# Shaping a nanobody to superoxide dismutase

The surface this nanobody covered in the models was almost entirely helical, a mixture of aromatic rings, acidic side chains and lysines. It belonged to superoxide dismutase, an enzyme that clears superoxide radicals.

Target sequence: MAEKWETKDKLKPKGLDGISDQQIEYHFETHYKGYVNKLNEIWERLPNADRSKANQNYSELRELKLEETFNYDGALLHELYFESLANVKAQVPEFVKKQIEKDFGSYEKWVEDFKATGIAFRGWSLLVFDLNTGKLRNIGADAHNMNGIWNAIVILALDVYEHAYYTDYGAKRAPYLDAFMRNVKWDVVEKRLRQAIKAYEAFKS

Starting nanobody: QVQLQESGGGLVQPGGSLRLSCAASGTTRPLLVMGWYRQAPGKERELVASINLYGNTFYAESVEGRFTISRDNVKNTLYLQMNSLKPEDTAMYYCRDEDFQSWGQGTQVTVSS

This is the structural model for those sequences.
């Protein structure tokens, strides 16, 4: 039986501050669902790709594996993005703030770097926990499956593809980044950080 | 390097219909998400409708029930069937490839009596 990724309809946020329900509907229904469906199509086909014809130029195996990571990470990062959004005006928990201060010097330095990374890259600005060093880092990615650090756990994902903000802001990315920050569900971020630290303790032993 | 060519615009009376087409070239594989946008004089470009490879669609509230987006994945062609046209639908209509964020040159739709 082929593996199947399920669409998580409960993750669709509503009533955000500065990110319209129309923008969310478009983003969720066409892009997120597109990645999930494409991943499942790839997983149906991948077992039967002819491994004896593998080559770097044109082979079904190469194409399926390249598209597998693009759509896997497209689906996963969008779930992480949507799950972290609500208009709840959350405060940054002390546990999260202390870790950010330790690794970036201050919360304000982290936010500055996180948003600047969102300006500098075509796809994502990612706050990750690096299991190799036990530190938080901001990572920019030009595509869902590019520029990641191996053995890092995504804590907060900021989608900067134009499909995330264009219906509300056109080409003006900066005000969208501010809107994103106003809608962060910090309890979700804390949960991810605590899980990542537990994983780090196991990884380093 | 995706290239997009729109066609099918024109002058139409209120209540009329038009069908826009957009041919995509520069790729041999179907694009995952495509959309139609429009820009009226003095206004910002706005999303009208979008469709993904699997038939999931989105419509702006202003056109829902009147416009239908569709695609031919073999020909890599996007369509917009516009029915019950209103003067407010007057705009330059653009095809967009959401995968590579490419724009077409646009096709003019004018609804007037």
């Amino acid at each position: 039986m082929a593996e199947k990724w399920e669409t998580k309809d409960k993750l669709k946020p509503k009533g955000l501050d500065g990110i319209s329900d129309q923008q969310i509907e478009y983003h969720f229904e066409t892009h997120y669902k597109g990645y999930v469906n494409k991943l499942n199509e790839i997983w149906e086909r991948l077992p039967n790709a002819d491994r004896s014809k593998a080559n770097q130029n044109y082979s079904e195996l190469r194409e399926l594996k390249l598209e597998e990571t693009f759509n896997y990470d497209g689906a996963l990062l969008h779930e992480l993005y949507f799950e972290s959004l609500a208009n709840v005006k959350a405060q940054v928990p002390e546990f999260v703030k202390k870790q950010i201060e330790k690794d970036f010097g201050s919360y304000e330095k982290w936010v500055e770097d996180f948003k600047a990374t969102g300006i500098a890259f075509r796809g994502w600005s990612l706050l990750v926990f690096d299991l190799n060093t036990g530190k938080l880092r901001n990572i920019g990615a030009d595509a869902h499956n590019m520029n990641g650090i191996w053995n890092a756990i995504v804590i907060l994902a900021l989608d900067v593809y134009e499909h995330a903000y264009y219906t509300d802001y056109g080409a003006k990315r900066a005000p969208y980044l501010d809107a994103f920050m106003r809608n962060v569900k910090w309890d979700v971020v804390e949960k991810r950080l605590r899980q990542a630290i537990k994983a780090y303790e196991a990884f380093k032993s | 390097q995706v290239q997009l060519q729109e066609s099918g615009g024109g002058l139409v009376q209120p209540g009329g219909s038009l069908r826009l087409s957009c041919a995509a070239s520069g790729t041999t594989r179907p694009l995952l998400v495509m959309g139609w946008y429009r820009q009226a004089p003095g206004k910002e470009r706005e999303l009208v409708a979008s469709i993904n490879l699997y038939g999931n669609t989105f419509y702006a509230e202003s056109v829902e029930g009147r416009f239908t987006i569709s695609r031919d994945n073999v020909k890599n062609t996007l369509y917009l069937q516009m029915n019950s046209l209103k003067p407010e639908d007057t705009a330059m209509y653009y095809c967009r490839d959401e995968d590579f964020q490419s724009w077409g040159q646009g096709t003019q739709v004018t609804v007037s009596s």

Numbering runs sequentially along each chain and follows no antibody scheme. All the structures and outcomes here were computed from models of the interface, and none was measured.

The nanobody's CDR1 lay against the target's T30 to Y35 and reached E63 and E67. CDR2 spread from Q22 to E41, while CDR3 and the framework met Y26, E162 and Y166. Each mutant was built on the working design, the best so far, and compared with it.

## 1. S50G

S50G, in CDR2, was predicted to improve binding. Serine had rested against the target's Y26, which glycine only grazed. Elsewhere, the binder's Y54 gained a hydrogen bond to the backbone of target K38 and its D99 bonded to target Y35, although its N56 let go of target K33 and N37. Removing the side chain may have let the nanobody settle differently. This mutant became the working design.

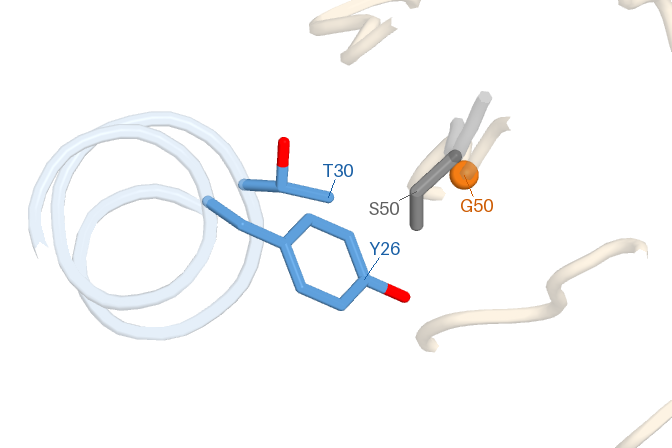
S50G beside target Y26 and T30, with the old side chain gray, the new one orange and target residues blue. Throughout, dashed lines are the polar contacts of just the one model drawn; the text counts only contacts that most of the models share.

## 2. Y54W + F58P

The CDR2 pair Y54W + F58P was predicted to impair binding severely. Y54 had lain along the target's N37 and K38, hydrogen-bonding to E41 and the K38 backbone, and F58 had covered target Q22, E25 and Y26. The mutant could not be placed reliably. Tryptophan lacks tyrosine's hydroxyl and proline constrains the backbone, so either swap could have been responsible.

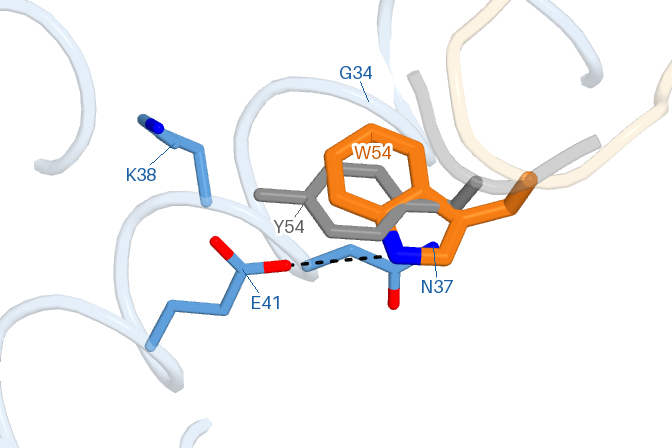
Y54W with target G34, N37, K38 and E41.

## 3. V33I + Y54T

For V33I + Y54T, the predicted effect was strongly negative. In CDR1, isoleucine kept valine's contacts with the target's T30 and H31 and added Y35. In CDR2, threonine bonded to target N37 but lost tyrosine's hold on K38 and E41. The binder's R29 also lost its salt bridge to target E63. The shorter reach at 54 was a plausible cause, though the swaps were not separated.

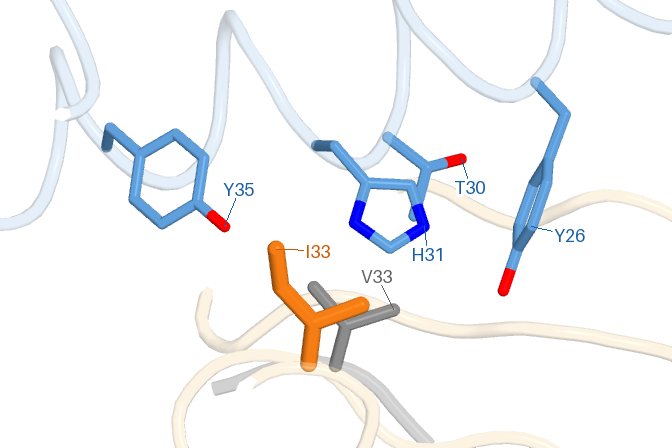
V33I with target Y26, T30, H31 and Y35.

## 4. N52H

The CDR2 mutant N52H was expected to be a far weaker binder. Asparagine had nestled against the target's T30 and hydrogen-bonded to its backbone. With histidine, no dependable binding arrangement emerged. Perhaps a rigid ring could not fit where the compact amide had approached the helix.

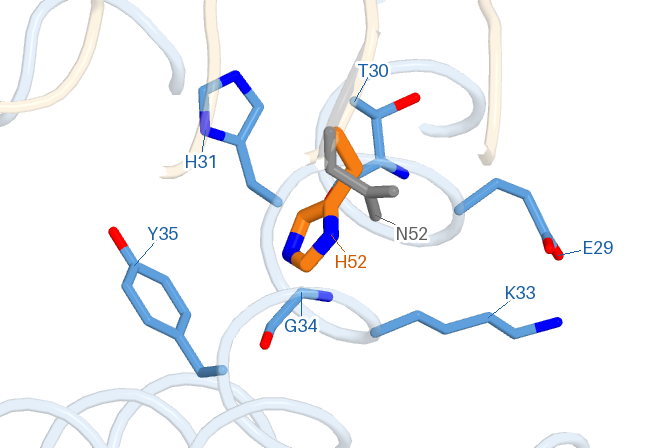
N52H laid onto the earlier design's pose, beside target E29 to H31 and K33 to Y35.

## 5. L32H

L32H, in CDR1, was predicted to diminish binding sharply. Leucine had sat against the target's G34 and Y35, whereas histidine only brushed H31 and Y35. A glycine leaves a shallow hollow on a helix, and a nonpolar leucine probably filled it better than a flat, polar ring.

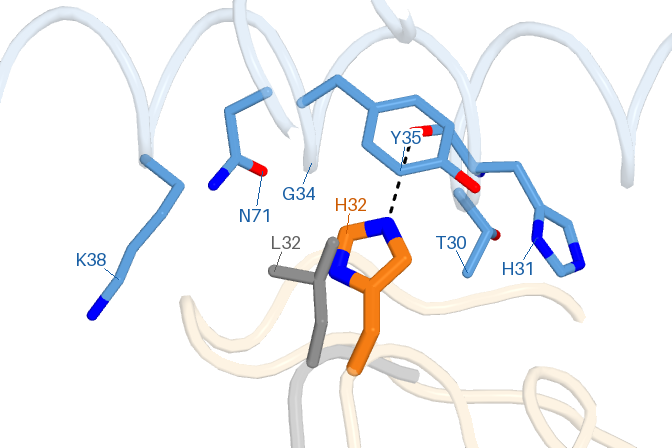
L32H among target T30, H31, G34, Y35, K38 and N71.

## 6. R96L

The predicted effect of R96L, at the base of CDR3, was negative and large. Arginine had formed a salt bridge with the target's E162, and leucine found no lasting partner. In this design, the charge pair seemingly went with nothing to replace it.

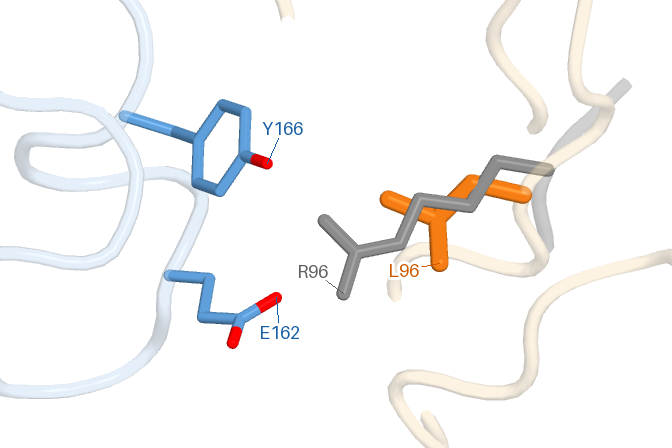
R96L near target E162 and Y166.

## 7. Y54G

Y54G was predicted to impair binding greatly. It removed the CDR2 ring that lay along the target's N37 and K38, together with the hydroxyl available for hydrogen bonding, and the mutant's position on the target became uncertain. As a lone swap, it suggested that this tyrosine was an anchor, although glycine may also have loosened the loop.

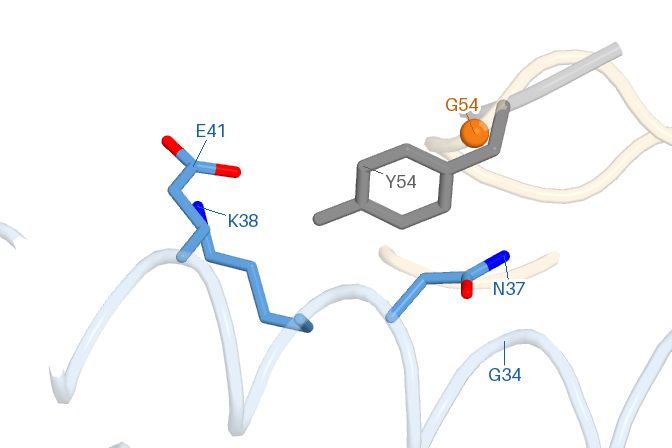
Y54G facing target G34, N37, K38 and E41.

## 8. R29F

With R29F in CDR1, the nanobody was expected to be a weaker binder. Arginine had formed salt bridges with the target's E63 and E67. Phenylalanine still touched those glutamates but offered them no opposite charge, which probably explained the loss.

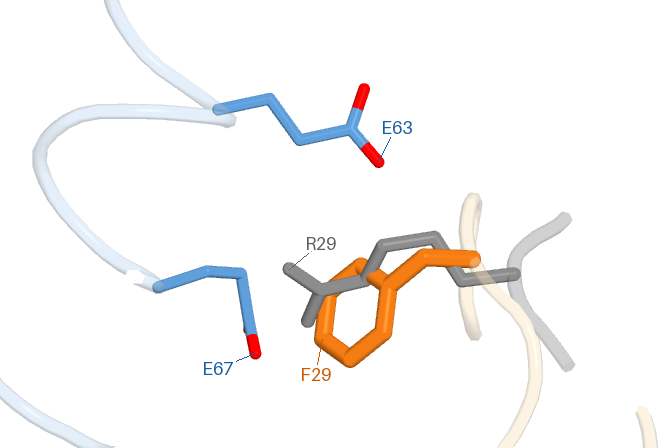
R29F beside target E63 and E67.

## 9. N52S

N52S was predicted to diminish binding. The CDR2 asparagine's hydrogen bond to the backbone of target T30 disappeared, and serine made only a glancing contact there. Serine was apparently too short and histidine too bulky, so the site seemed to need asparagine's particular size and shape.

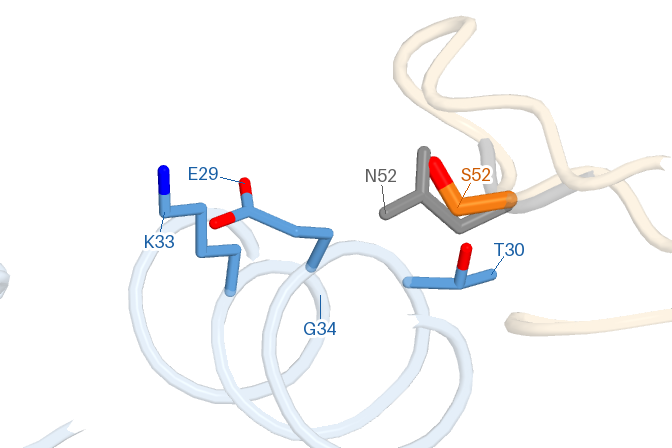
N52S with target E29, T30, K33 and G34.

## 10. R29K

R29K was predicted to leave binding essentially unchanged. Lysine preserved the CDR1 salt bridges to the target's E63 and E67, giving up only arginine's close fit against E67. Set beside phenylalanine, this suggested that positive charge mattered more than the group carrying it. The working design kept arginine.

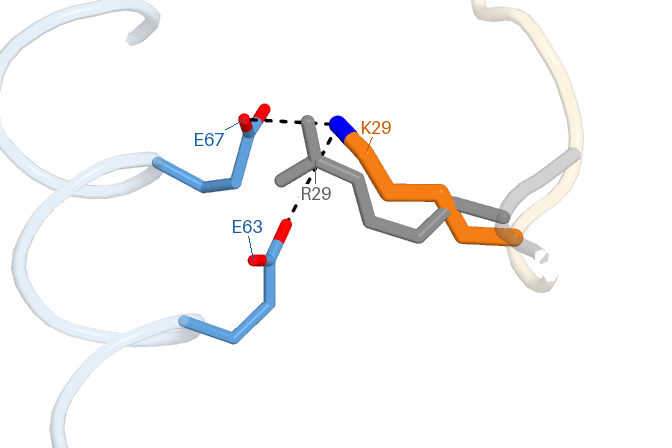
R29K next to target E63 and E67.

## 11. L32Y

The CDR1 mutant L32Y was expected to be a much weaker binder. Tyrosine stayed against the target's Y35, reached K38, F70 and N71, and hydrogen-bonded to E67 and N71. However, it abandoned leucine's contact with G34, and the binder's R29 lost its salt bridge to target E63. Histidine had left G34 too, so a snug fit there probably counted for more than a wider reach.

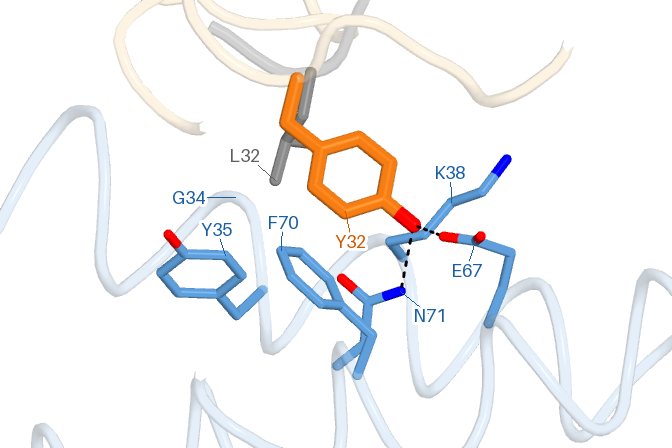
L32Y among target G34, Y35, K38, E67, F70 and N71.

## 12. Q101L

For Q101L, in CDR3, the predicted effect was neutral. Leucine still leaned on the target's E162 but could not make glutamine's hydrogen bond to its backbone. The binder's N56 regained target K33 and N37, while its D99 left target Y35 and F70. These shifts may have offset one another, and the swap was not kept.

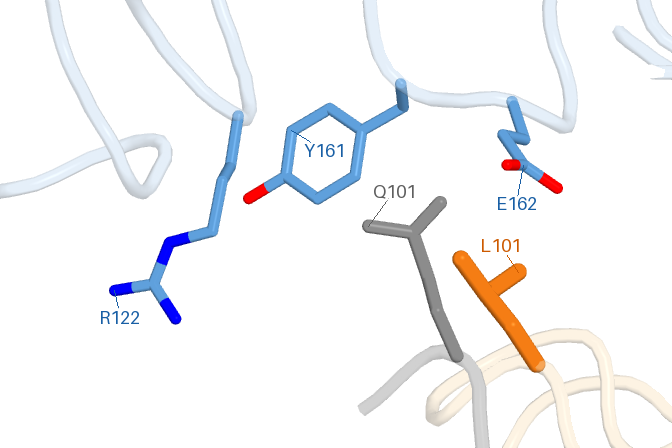
Q101L near target R122, Y161 and E162.

## 13. Q101A

Q101A was likewise predicted to make little difference to binding. Alanine lost the backbone hydrogen bond and scarcely reached the target's E162, while contacts elsewhere came and went. With leucine and alanine both tolerated, the glutamine appeared to contribute little, though it stayed in the working design.

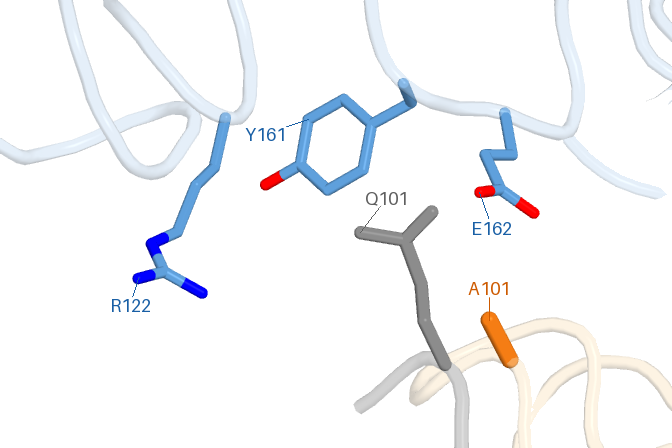
Q101A with target R122, Y161 and E162.

## 14. F58L

F58L, in CDR2, was predicted to impair binding substantially. Leucine kept phenylalanine's contacts with the target's E25 and Y26 but no longer reached Q22. That modest change did not by itself explain so large an effect.

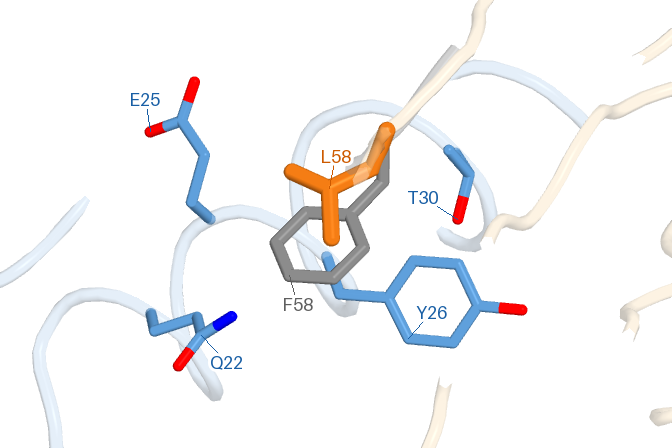
F58L against target Q22, E25, Y26 and T30.

## 15. F58V

F58V was predicted to boost binding. Valine also gave up the target's Q22, but it held E25 and Y26 and added E29 and T30. The binder's V33, L47 and N56 picked up target Y26, T167 and K33, respectively, while its D99 left target Y35 and F70.

Since leucine had also lost Q22, that contact could not explain their difference. Valine is shorter and branches next to the backbone, which may have let CDR2 sit closer to the helix. The swap joined S50G in the working design.

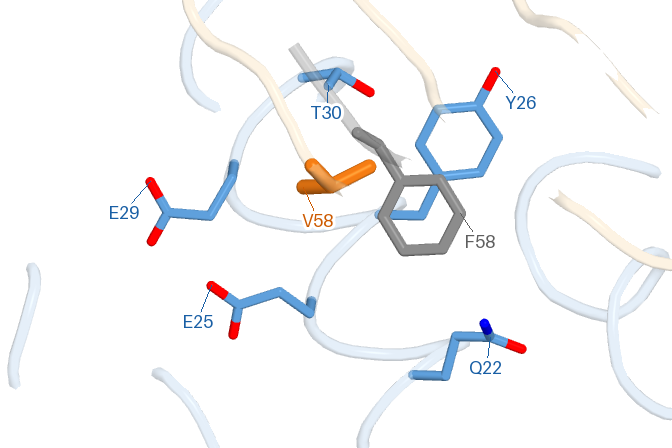
F58V against target Q22, E25, Y26, E29 and T30.

## 16. G50P + R96E

Together, G50P + R96E had a negative predicted effect. Proline pressed against the target's Y26 and T30, which glycine had only skimmed, and the binder's backbone at Y59 and A60 bonded to target Q22 and Y26. Glutamate at 96, however, kept neither arginine's salt bridge to target E162 nor its contact with Y166. Repulsion from E162 or strain from proline could each have contributed.

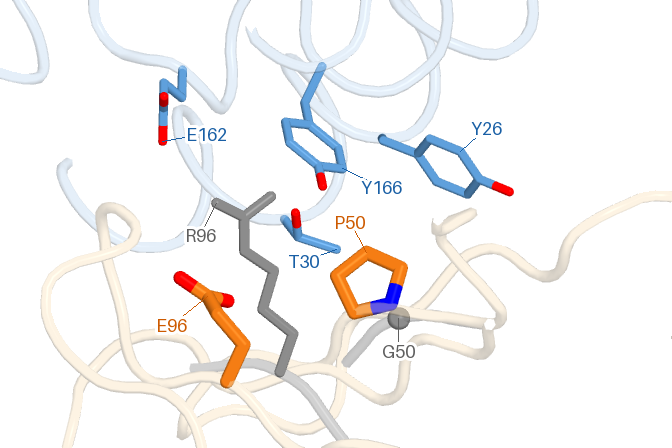
G50P and R96E with target Y26, T30, E162 and Y166.

## 17. Y54S

Y54S was predicted to diminish binding steeply. Tyrosine had stretched across the target's G34, N37 and K38 to E41, while serine held only N37, with a hydrogen bond. The binder's N56 also lost target K33. As with threonine, a hydroxyl on a short side chain seemed unable to stand in for one carried on a ring.

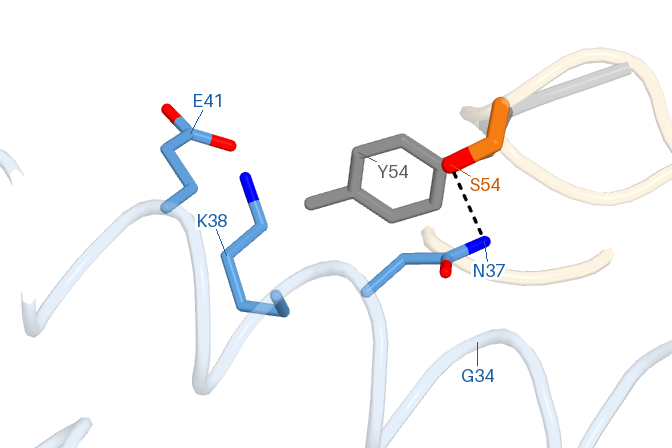
Y54S beside target G34, N37, K38 and E41.

## 18. G50A + R96I

G50A + R96I was expected to give a stronger binder. Alanine made firm contact with the target's Y26, which glycine had hardly met. Isoleucine surrendered arginine's salt bridge to target E162 and only grazed Y26. Meanwhile, the binder's F100 moved against target Y26 and its Y37 bonded to target T167, although its E98 lost a hydrogen bond to target Y26.

A rearrangement around that aromatic ring may have compensated for the salt bridge, something not seen with R96L in an earlier design. Neither swap was tried alone, so neither could take the credit. Both were carried forward.

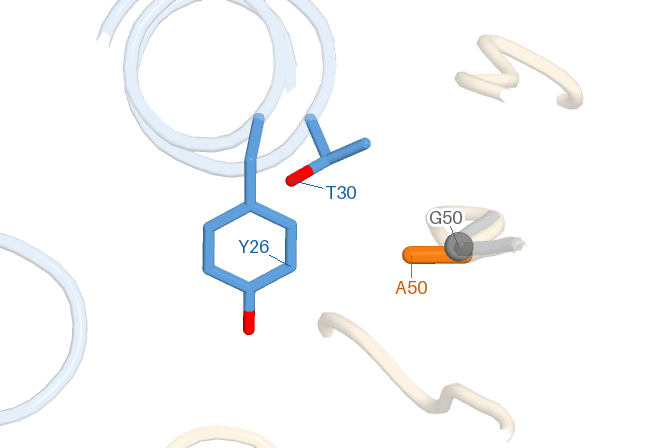
G50A beside target Y26 and T30.

## What the target wanted

The best design overall came from mutant 18 and differed from the start by S50A + F58V + R96I. It was expected to be a far stronger binder than the starting nanobody, and its interface was modelled with confidence.

Final nanobody: QVQLQESGGGLVQPGGSLRLSCAASGTTRPLLVMGWYRQAPGKERELVAAINLYGNTVYAESVEGRFTISRDNVKNTLYLQMNSLKPEDTAMYYCIDEDFQSWGQGTQVTVSS

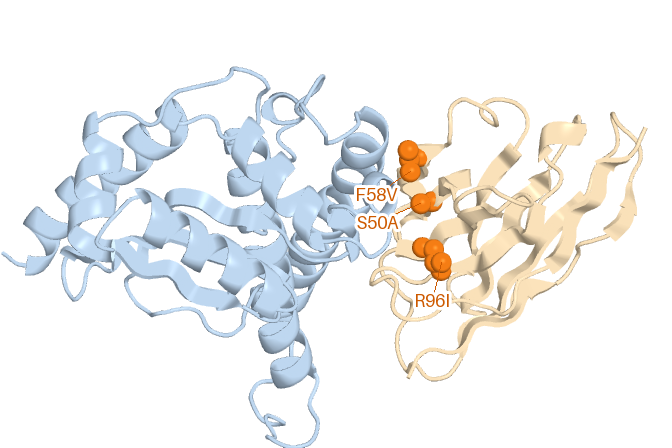
The whole final complex, with the target pale blue, the binder pale orange and side chains that differ from the start shown as orange spheres.

Along the target's helix from T30 to E41, the predictions favored keeping the binder's original side chains: leucine at 32 over G34 and Y35, asparagine at 52 bonding to the T30 backbone, and tyrosine at 54 reaching K38 and E41. Facing target E63 and E67, they favored a positive charge at binder position 29, either arginine or lysine.

Around the target's Y26, they favored compact residues, with valine at binder position 58 and glycine at 50, or alanine there when paired with isoleucine at 96. In the final model, the binder's F100 spanned target Y26, E162, H163 and Y166, and its framework Y37 and W103 also met Y166, though these positions were never varied. Binder position 101 was forgiving.

The predictions argued against histidine or tyrosine at binder position 32, histidine or serine at 52, small residues at 54, phenylalanine at 29 and leucine at 58. They also disfavored giving up the binder's R96 salt bridge unless other contacts took its place.